The binder covered a patch of a MoaD/ThiS family protein from Candidatus Hadarchaeia, made up of a short helix bearing adjacent tryptophans and the loops beside it. The binder was a nanobody of 119 residues, numbered sequentially along the chain rather than by an antibody scheme. All structures and binding outcomes here were computed, and none was measured.

Target sequence: MVKIEARYLLMFYRYTNKWKEMIELGKERPTVRDFIEELRKRYGQKIIDALIDPKTGDVRYEPDLAEGKKAVRILLNGRMIWWLKGLDTELKDGDVIQLFG

Starting nanobody: QVQLQESGGGLVQAGGSLRLSCAASGTTFKNYIDGWYRQAPGKQREWVAGITSSGSTDYADFVKGRFTISRDNAKNTVFLQMNSLKPEDTAVYYCNRRDIRHPSRVGPWGKGTQVTVSS

The target's helix included Ile81, Trp82, Trp83, Leu84 and Lys85, while its loops supplied Thr56, Asp58, Val59, Tyr61, Arg79, Gly86 and Leu87. In each round, a script made changes to the incumbent, the best design up to that point, and the variant was compared with it. Changed residues always belong to the binder.

## Round 1: positions 50, 102 and 104

Here was the call for p.Gly50Trp, p.His102Ser and p.Ser104Arg: predicted binding was sharply down. In CDR3, Ser104 had hydrogen-bonded to the target's Asp58 and Leu87 backbone, and His102 had rested against target Thr56. Gly50, in CDR2, had grazed target Trp83. The variant could not be placed reliably, so its contacts were unknown, though both tryptophan and arginine may have been too bulky.

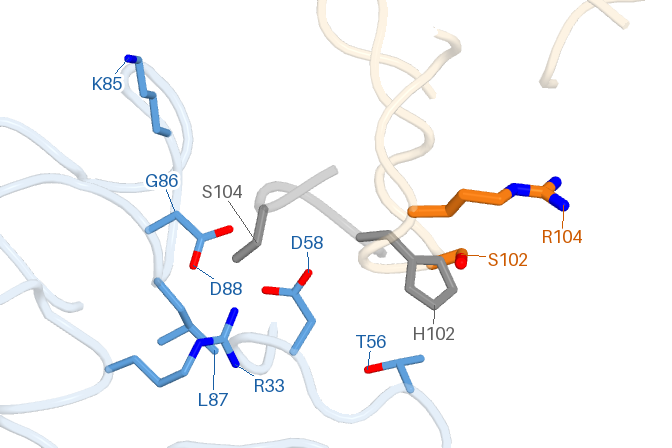
The p.Ser104Arg and p.His102Ser changes overlaid on the incumbent's pose, with old side chains gray, new ones orange and target residues, including Thr56, Asp58 and Leu87, blue. Each close-up shows one of several predicted models, with close polar atoms joined by dashes; the text counts only contacts that most of the models share.

## Round 2: positions 98 and 100

Consider p.Arg98Glu with p.Ile100Phe, which greatly worsened predicted binding. These CDR3 positions had held different parts of the target: Arg98 hydrogen-bonded to the backbone of Trp82, Trp83 and Leu84, and Ile100 lay against Tyr61. No dependable arrangement emerged. Glutamate cannot donate hydrogen bonds to backbone carbonyls as arginine does, which offered one likely explanation.

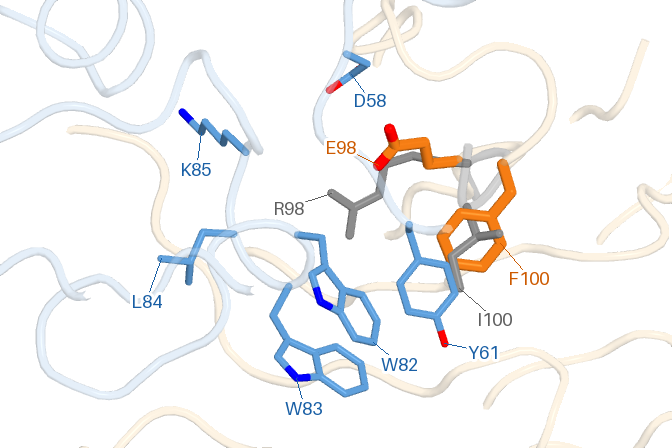
The p.Arg98Glu and p.Ile100Phe changes overlaid on the incumbent's pose, by target Tyr61, Trp82, Trp83 and Leu84.

## Round 3: positions 58 and 106

Within the binder, p.Asp58Gly and p.Val106Ala decreased predicted affinity for the target. The binder's Asp58, in CDR2, had formed a salt bridge with target Arg79 and leaned on Trp83, whereas glycine only brushed Trp83. In CDR3, alanine lost valine's contact with target Lys85. The binder's Tyr37 and Arg98 also gave up hydrogen bonds to the helix, and new contacts with target Tyr61, Glu62 and Trp82 apparently did not compensate.

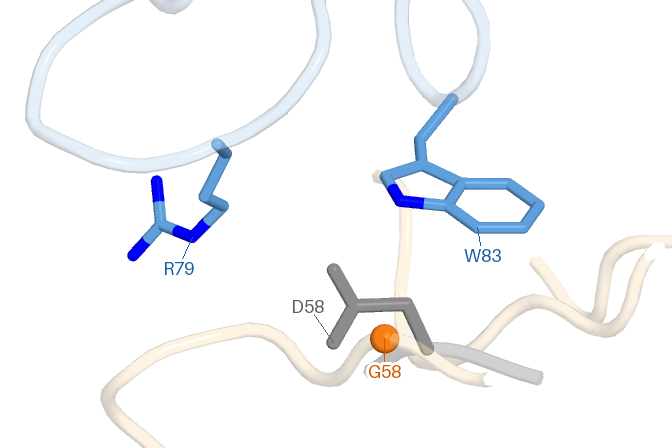
The p.Asp58Gly change beside target Arg79 and Trp83.

## Round 4: positions 51 and 103

The call for p.Ile51Thr with p.Pro103Ile was that predicted binding went up. Pro103, in CDR3, had sat against target Asp58 and Trp82. Isoleucine reached target Val59, Trp82 and Gly86 and made a backbone hydrogen bond to Asp58, plausibly using the amide hydrogen that proline lacks. The binder's Ile100 also gained contact with Trp82, although its Tyr37 and Arg98 lost some hydrogen bonding to the helix.

Position 51, in CDR2, skimmed target Trp83 before and after, making Ile103 the likelier contributor. Both changes were carried forward.

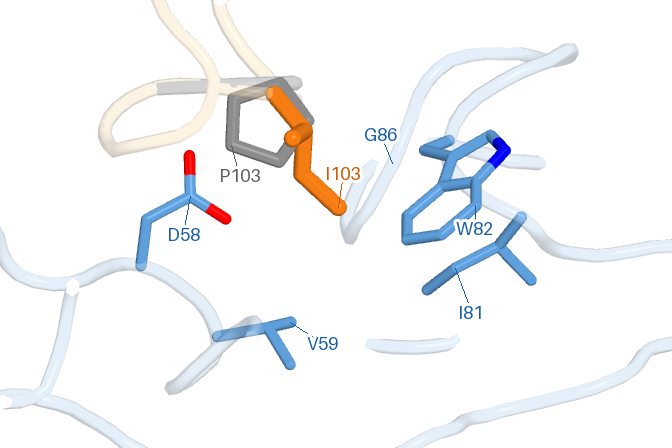
The p.Pro103Ile change among target Asp58, Val59, Ile81, Trp82 and Gly86.

## Round 5: positions 50 and 98

Consider p.Gly50Ile and p.Arg98Asn, which left predicted binding far weaker. The model did not settle on a complex. Asparagine can donate hydrogen bonds, but may have been too short to replace those from Arg98 to the backbone of target Trp82 and Leu84. Isoleucine could also have crowded target Trp83.

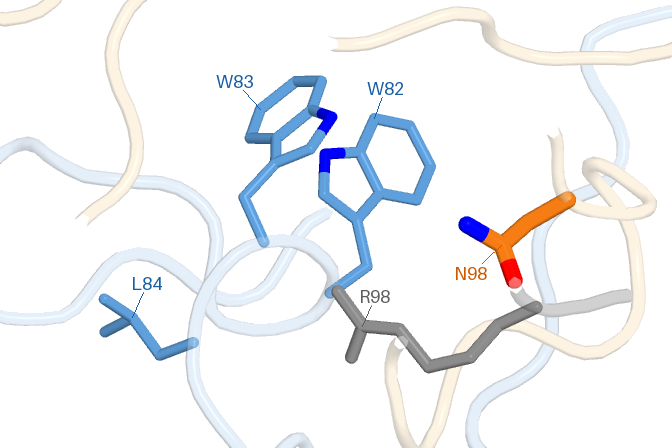
The p.Arg98Asn change near target Trp82, Trp83 and Leu84.

## Round 6: positions 58, 100 and 104

The p.Asp58Ser, p.Ile100Leu and p.Ser104Glu changes cut predicted affinity steeply. The variant's position on the target was uncertain. Serine could not reproduce the salt bridge to target Arg79, and glutamate would have brought a negative charge toward target Asp58, where Ser104 had hydrogen-bonded. The effect of leucine, at a site touching target Tyr61 and Trp82, could not be separated out.

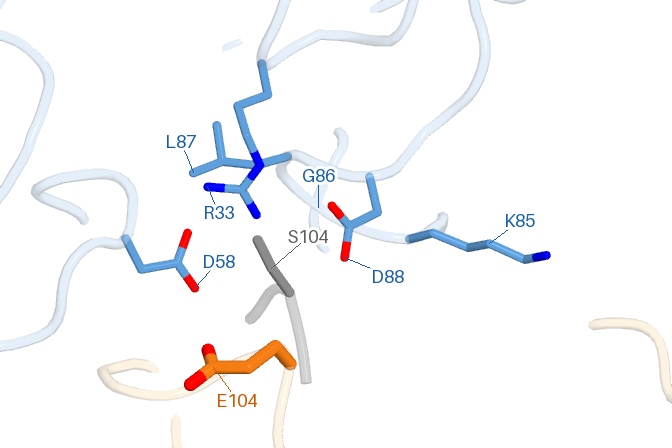
The p.Ser104Glu change near target Arg33, Asp58 and Leu87.

## Round 7: positions 52, 102 and 103

For p.Thr52Val, p.His102Arg and p.Ile103Gly, the prediction was that binding went down. Val52, in CDR2, kept threonine's contacts with the target's Trp82 and Trp83, but Arg102 met target Thr56 more loosely than histidine had. Gly103 retained the backbone bond to target Asp58 while losing the packing against Val59, Trp82 and Gly86, suggesting that this bond alone was not enough. The binder's neighbouring Arg98, Ile100 and Arg101 also shed contacts, although Arg101 found target Glu62.

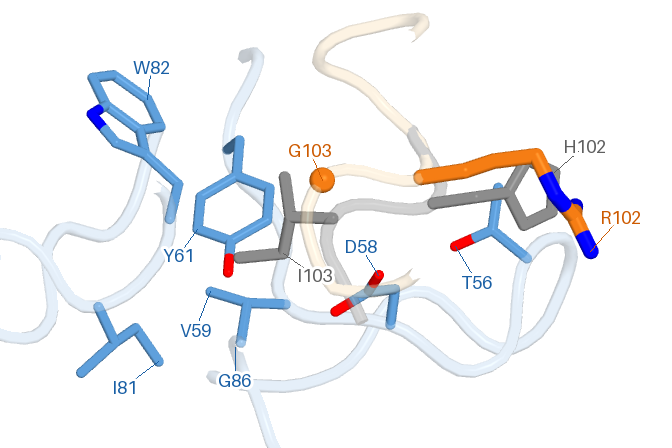
The p.Ile103Gly and p.His102Arg changes by target Thr56, Asp58, Val59 and Trp82.

## Round 8: positions 56 and 103

Consider p.Ser56Gly with p.Ile103Trp, which worsened modelled binding considerably. The binder's Ser56, in CDR2, had only been at the edge of target Trp83, while Ile103 had nestled among target Val59, Trp82 and Gly86. No credible placement was found, perhaps because tryptophan's double ring overfilled that space.

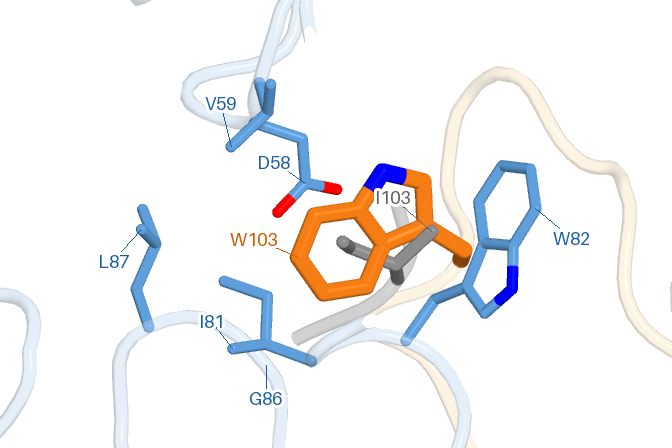
The p.Ile103Trp change among target Val59, Ile81, Trp82 and Gly86.

## Round 9: positions 33 and 102

Within the binder, p.Ile33Lys and p.His102Leu greatly decreased predicted affinity. Ile33, in CDR1, had spanned target Trp82 and Trp83. Lysine kept Trp82 and hydrogen-bonded to its backbone, but lost Trp83. Leu102 still touched target Thr56, though the backbone bond from the binder's Arg101 to that residue disappeared. These modest shifts did not fully explain the drop; burying a charge against the tryptophans may have added a cost.

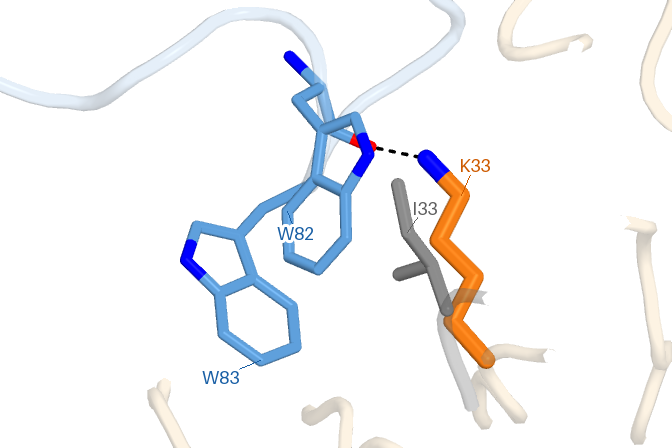
The p.Ile33Lys change beside target Trp82 and Trp83.

## Round 10: positions 51, 58 and 100

Here was the call for p.Thr51Ile, p.Asp58Gln and p.Ile100Leu: predicted binding was up. Gln58 gave up the salt bridge to target Arg79 but stayed against Trp83 and added a hydrogen bond to it. A longer, neutral side chain may have suited that ring better. Leu100 kept the contacts with target Tyr61 and Trp82, and the restored Ile51 remained peripheral.

The binder's Trp47, Thr52 and Tyr59 lost contacts with target Leu84, Trp83 and Arg79, respectively, so the gain had no clear single source. All three changes entered the incumbent.

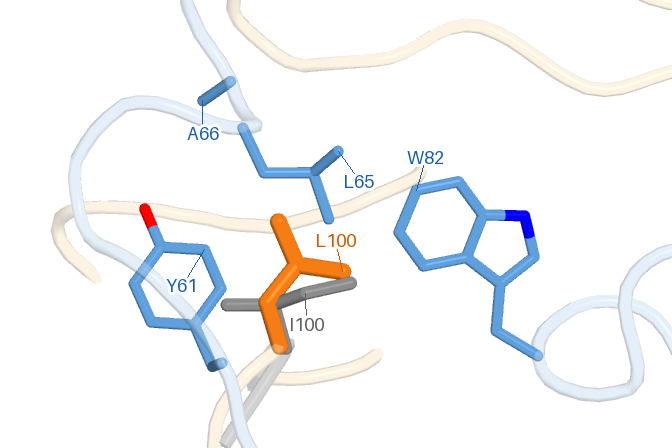
The p.Ile100Leu change by target Tyr61, Leu65, Ala66 and Trp82.

## Round 11: positions 33 and 35

Consider p.Ile33Met and p.Gly35Phe, both in CDR1, which made predicted binding much poorer. Ile33 had lain across target Trp82 and Trp83, with Gly35 just within reach of Trp83. The resulting complex was too uncertain to read. Methionine preserved hydrophobicity, so the added phenyl ring was the more obvious suspect, though neither was tested alone.

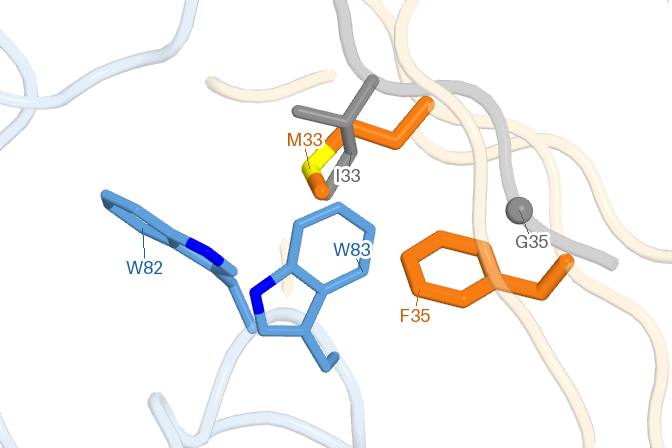
The p.Ile33Met and p.Gly35Phe changes beside target Trp82 and Trp83.

## Round 12: positions 101 and 103

The p.Arg101Gln and p.Ile103Leu changes lowered predicted affinity by a wide margin. Arg101, in CDR3, had bonded to target Thr56 through its backbone, which glutamine could in principle also do. Ile103 had fitted against target Val59, Ile81, Trp82 and Gly86. Leucine branches farther from the backbone and may have matched that hollow poorly, but there was no trustworthy structure to check.

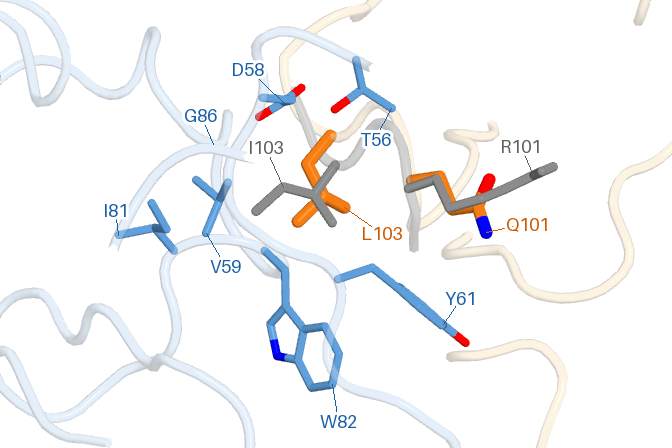
The p.Ile103Leu and p.Arg101Gln changes near target Thr56, Val59, Ile81 and Trp82.

## Round 13: positions 50 and 100

The call for p.Gly50Ile with p.Leu100Phe was that predicted binding fell heavily. Both added bulk beside target aromatics, position 50 near Trp83 and position 100 against Tyr61 and Trp82. As in the earlier variants carrying either change, the nanobody found no convincing seat, and either could have been responsible.

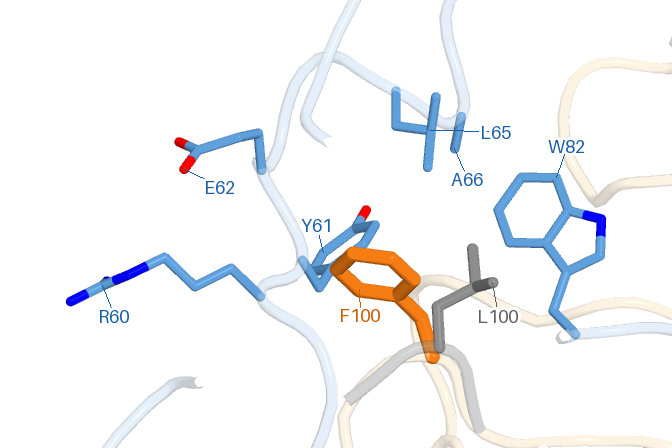
The p.Leu100Phe change overlaid on the incumbent's pose, by target Tyr61, Leu65 and Trp82.

## Round 14: positions 54, 100 and 104

Consider p.Ser54Tyr, p.Leu100Ile and p.Ser104Glu, which badly weakened predicted binding. Ser54, in CDR2, had made no lasting contact, and isoleucine at 100 had served in earlier incumbents. The new contacts could not be resolved, but suspicion fell on glutamate displacing Ser104 beside the acidic target Asp58, as in round 6.

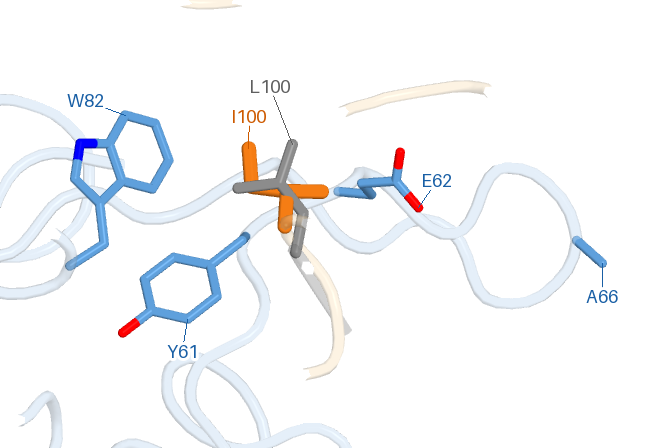
The p.Leu100Ile change by target Tyr61, Glu62, Ala66 and Trp82.

## Round 15: positions 53 and 101

Within the binder, p.Ser53Asn and p.Arg101Leu increased predicted affinity for the target. Ser53, in CDR2, had lacked a stable partner, whereas asparagine hydrogen-bonded to target Tyr61. Leu101 exchanged arginine's backbone bond to target Thr56 for packing against the same tyrosine. With a polar hydroxyl and a hydrophobic ring, Tyr61 could plausibly benefit from both partners. The pair was carried forward, with their separate contributions unknown.

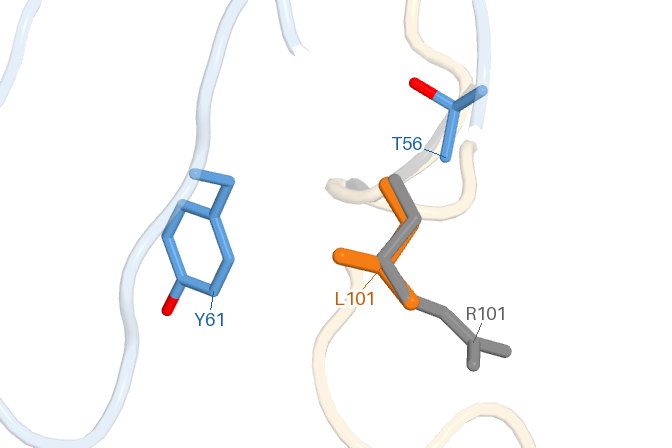
The p.Arg101Leu change beside target Thr56 and Tyr61.

## Round 16: positions 31, 50 and 98

For p.Asn31Arg, p.Gly50His and p.Arg98Tyr, predicted binding was far down. Asn31, in CDR1, had rested on target Tyr61. No well-defined binding mode was obtained. Tyrosine probably could not reproduce Arg98's bonds to the backbone of target Trp82 and Leu84, and histidine again put bulk near target Trp83.

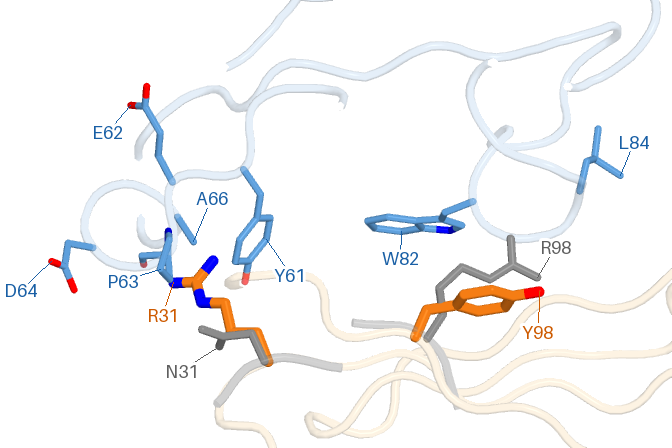
The p.Arg98Tyr and p.Asn31Arg changes overlaid on the incumbent's pose, near target Tyr61, Glu62, Trp82 and Leu84.

## Round 17: positions 50 and 100

Consider p.Gly50Ile with p.Leu100Ile, which severely worsened computed binding. The variant again had no reliable placement. Because Ile100 had sat against target Tyr61 and Trp82 in earlier incumbents, this was the strongest hint that position 50 had little room for a side chain beside target Trp83.

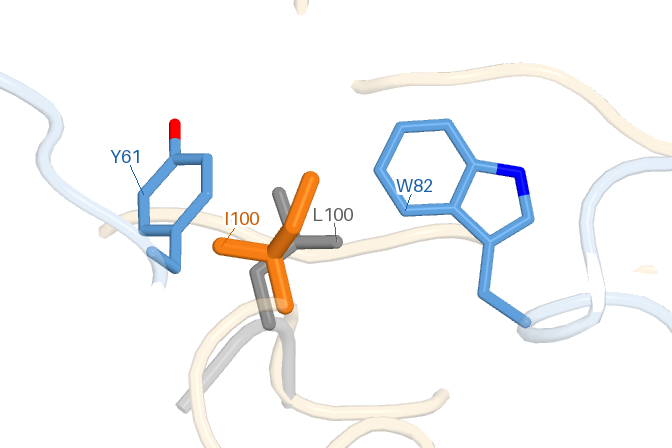
The p.Leu100Ile change overlaid on the incumbent's pose, beside target Tyr61 and Trp82.

## Round 18: positions 103 and 104

The p.Ile103Gly and p.Ser104Pro changes greatly reduced expected affinity, leaving the binder's orientation in doubt. Glycine removed the side chain that had packed among target Val59, Ile81, Trp82 and Gly86. Proline has neither a hydroxyl nor an amide hydrogen, so it probably broke Ser104's bonds to target Asp58 and Leu87.

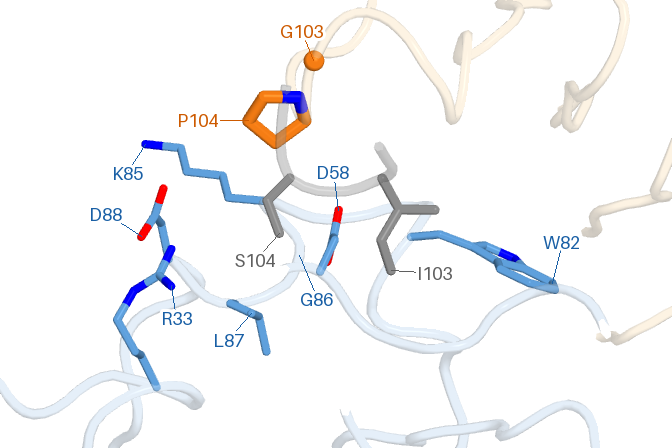
The p.Ser104Pro and p.Ile103Gly changes near target Asp58, Trp82, Gly86 and Leu87.

## Round 19: positions 31 and 103

Here was the call for p.Asn31Ser and p.Ile103Thr: predicted binding was steeply down. Ser31 left target Tyr61 and hydrogen-bonded to Glu62. Thr103 added a hydrogen bond to target Asp58 and touched Tyr61 and Trp82, but lost Val59, Ile81 and Gly86. The binder's Asn53 and Leu101 came off Tyr61, and its Ser104 lost the backbone bond to Asp58. New contacts with target Thr56, Trp83 and Lys85 apparently could not offset this rearrangement.

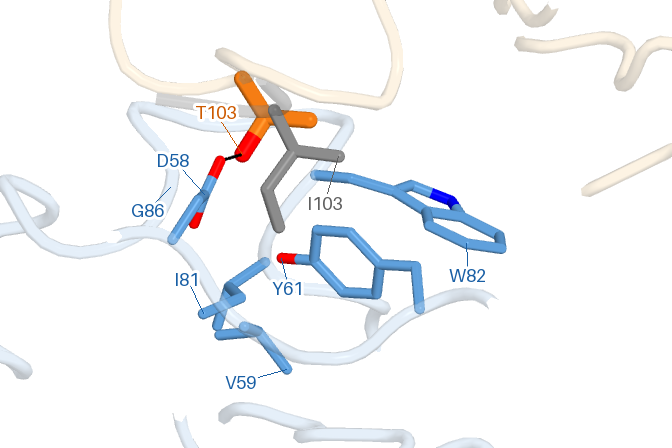
The p.Ile103Thr change among target Asp58, Val59, Tyr61 and Trp82.

## The final design

The best design overall came from round 15. It carried p.Ser53Asn, p.Asp58Gln, p.Ile100Leu, p.Arg101Leu and p.Pro103Ile, with position 51 back at isoleucine. Its predicted binding was far better than that of the starting nanobody, and its interface was modelled with confidence.

Final nanobody: QVQLQESGGGLVQAGGSLRLSCAASGTTFKNYIDGWYRQAPGKQREWVAGITNSGSTQYADFVKGRFTISRDNAKNTVFLQMNSLKPEDTAVYYCNRRDLLHISRVGPWGKGTQVTVSS

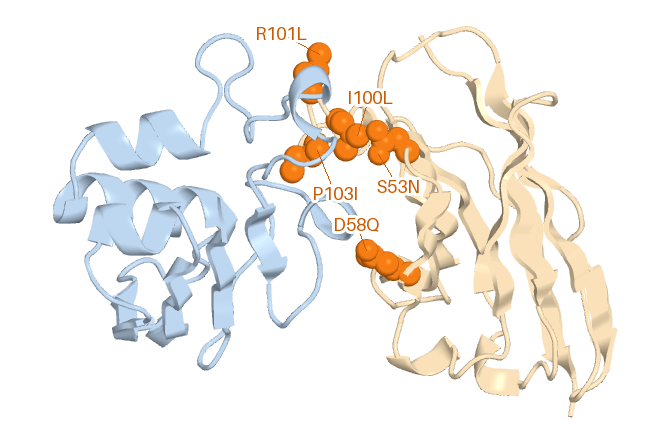
The whole final complex, with the target pale blue, the binder pale orange and side chains that differ from the start as orange spheres.

## What the predictions favored

Since changes always came in groups, these preferences were inferred. Around the target's Trp82 and Trp83, the predictions favored hydrophobic cover from the binder's Ile33 and framework Trp47, with neutral Gln58 bonding to Trp83 and Arg98 reaching the helix backbone. Target Tyr61 was best served by aliphatic Leu100 and Leu101 alongside polar Asn31 and Asn53. In CDR3, isoleucine at 103 best fitted the space among target Val59, Ile81, Trp82 and Gly86, while a small hydrogen-bonding serine at 104 held target Asp58 and Leu87.

The predictions disfavored variants with bulk in place of the binder's Gly35 or Gly50, lysine at 33, glycine or serine at 58, or phenylalanine at 100. They also went against every tested replacement of the binder's Arg98, His102, Ile103 and Ser104.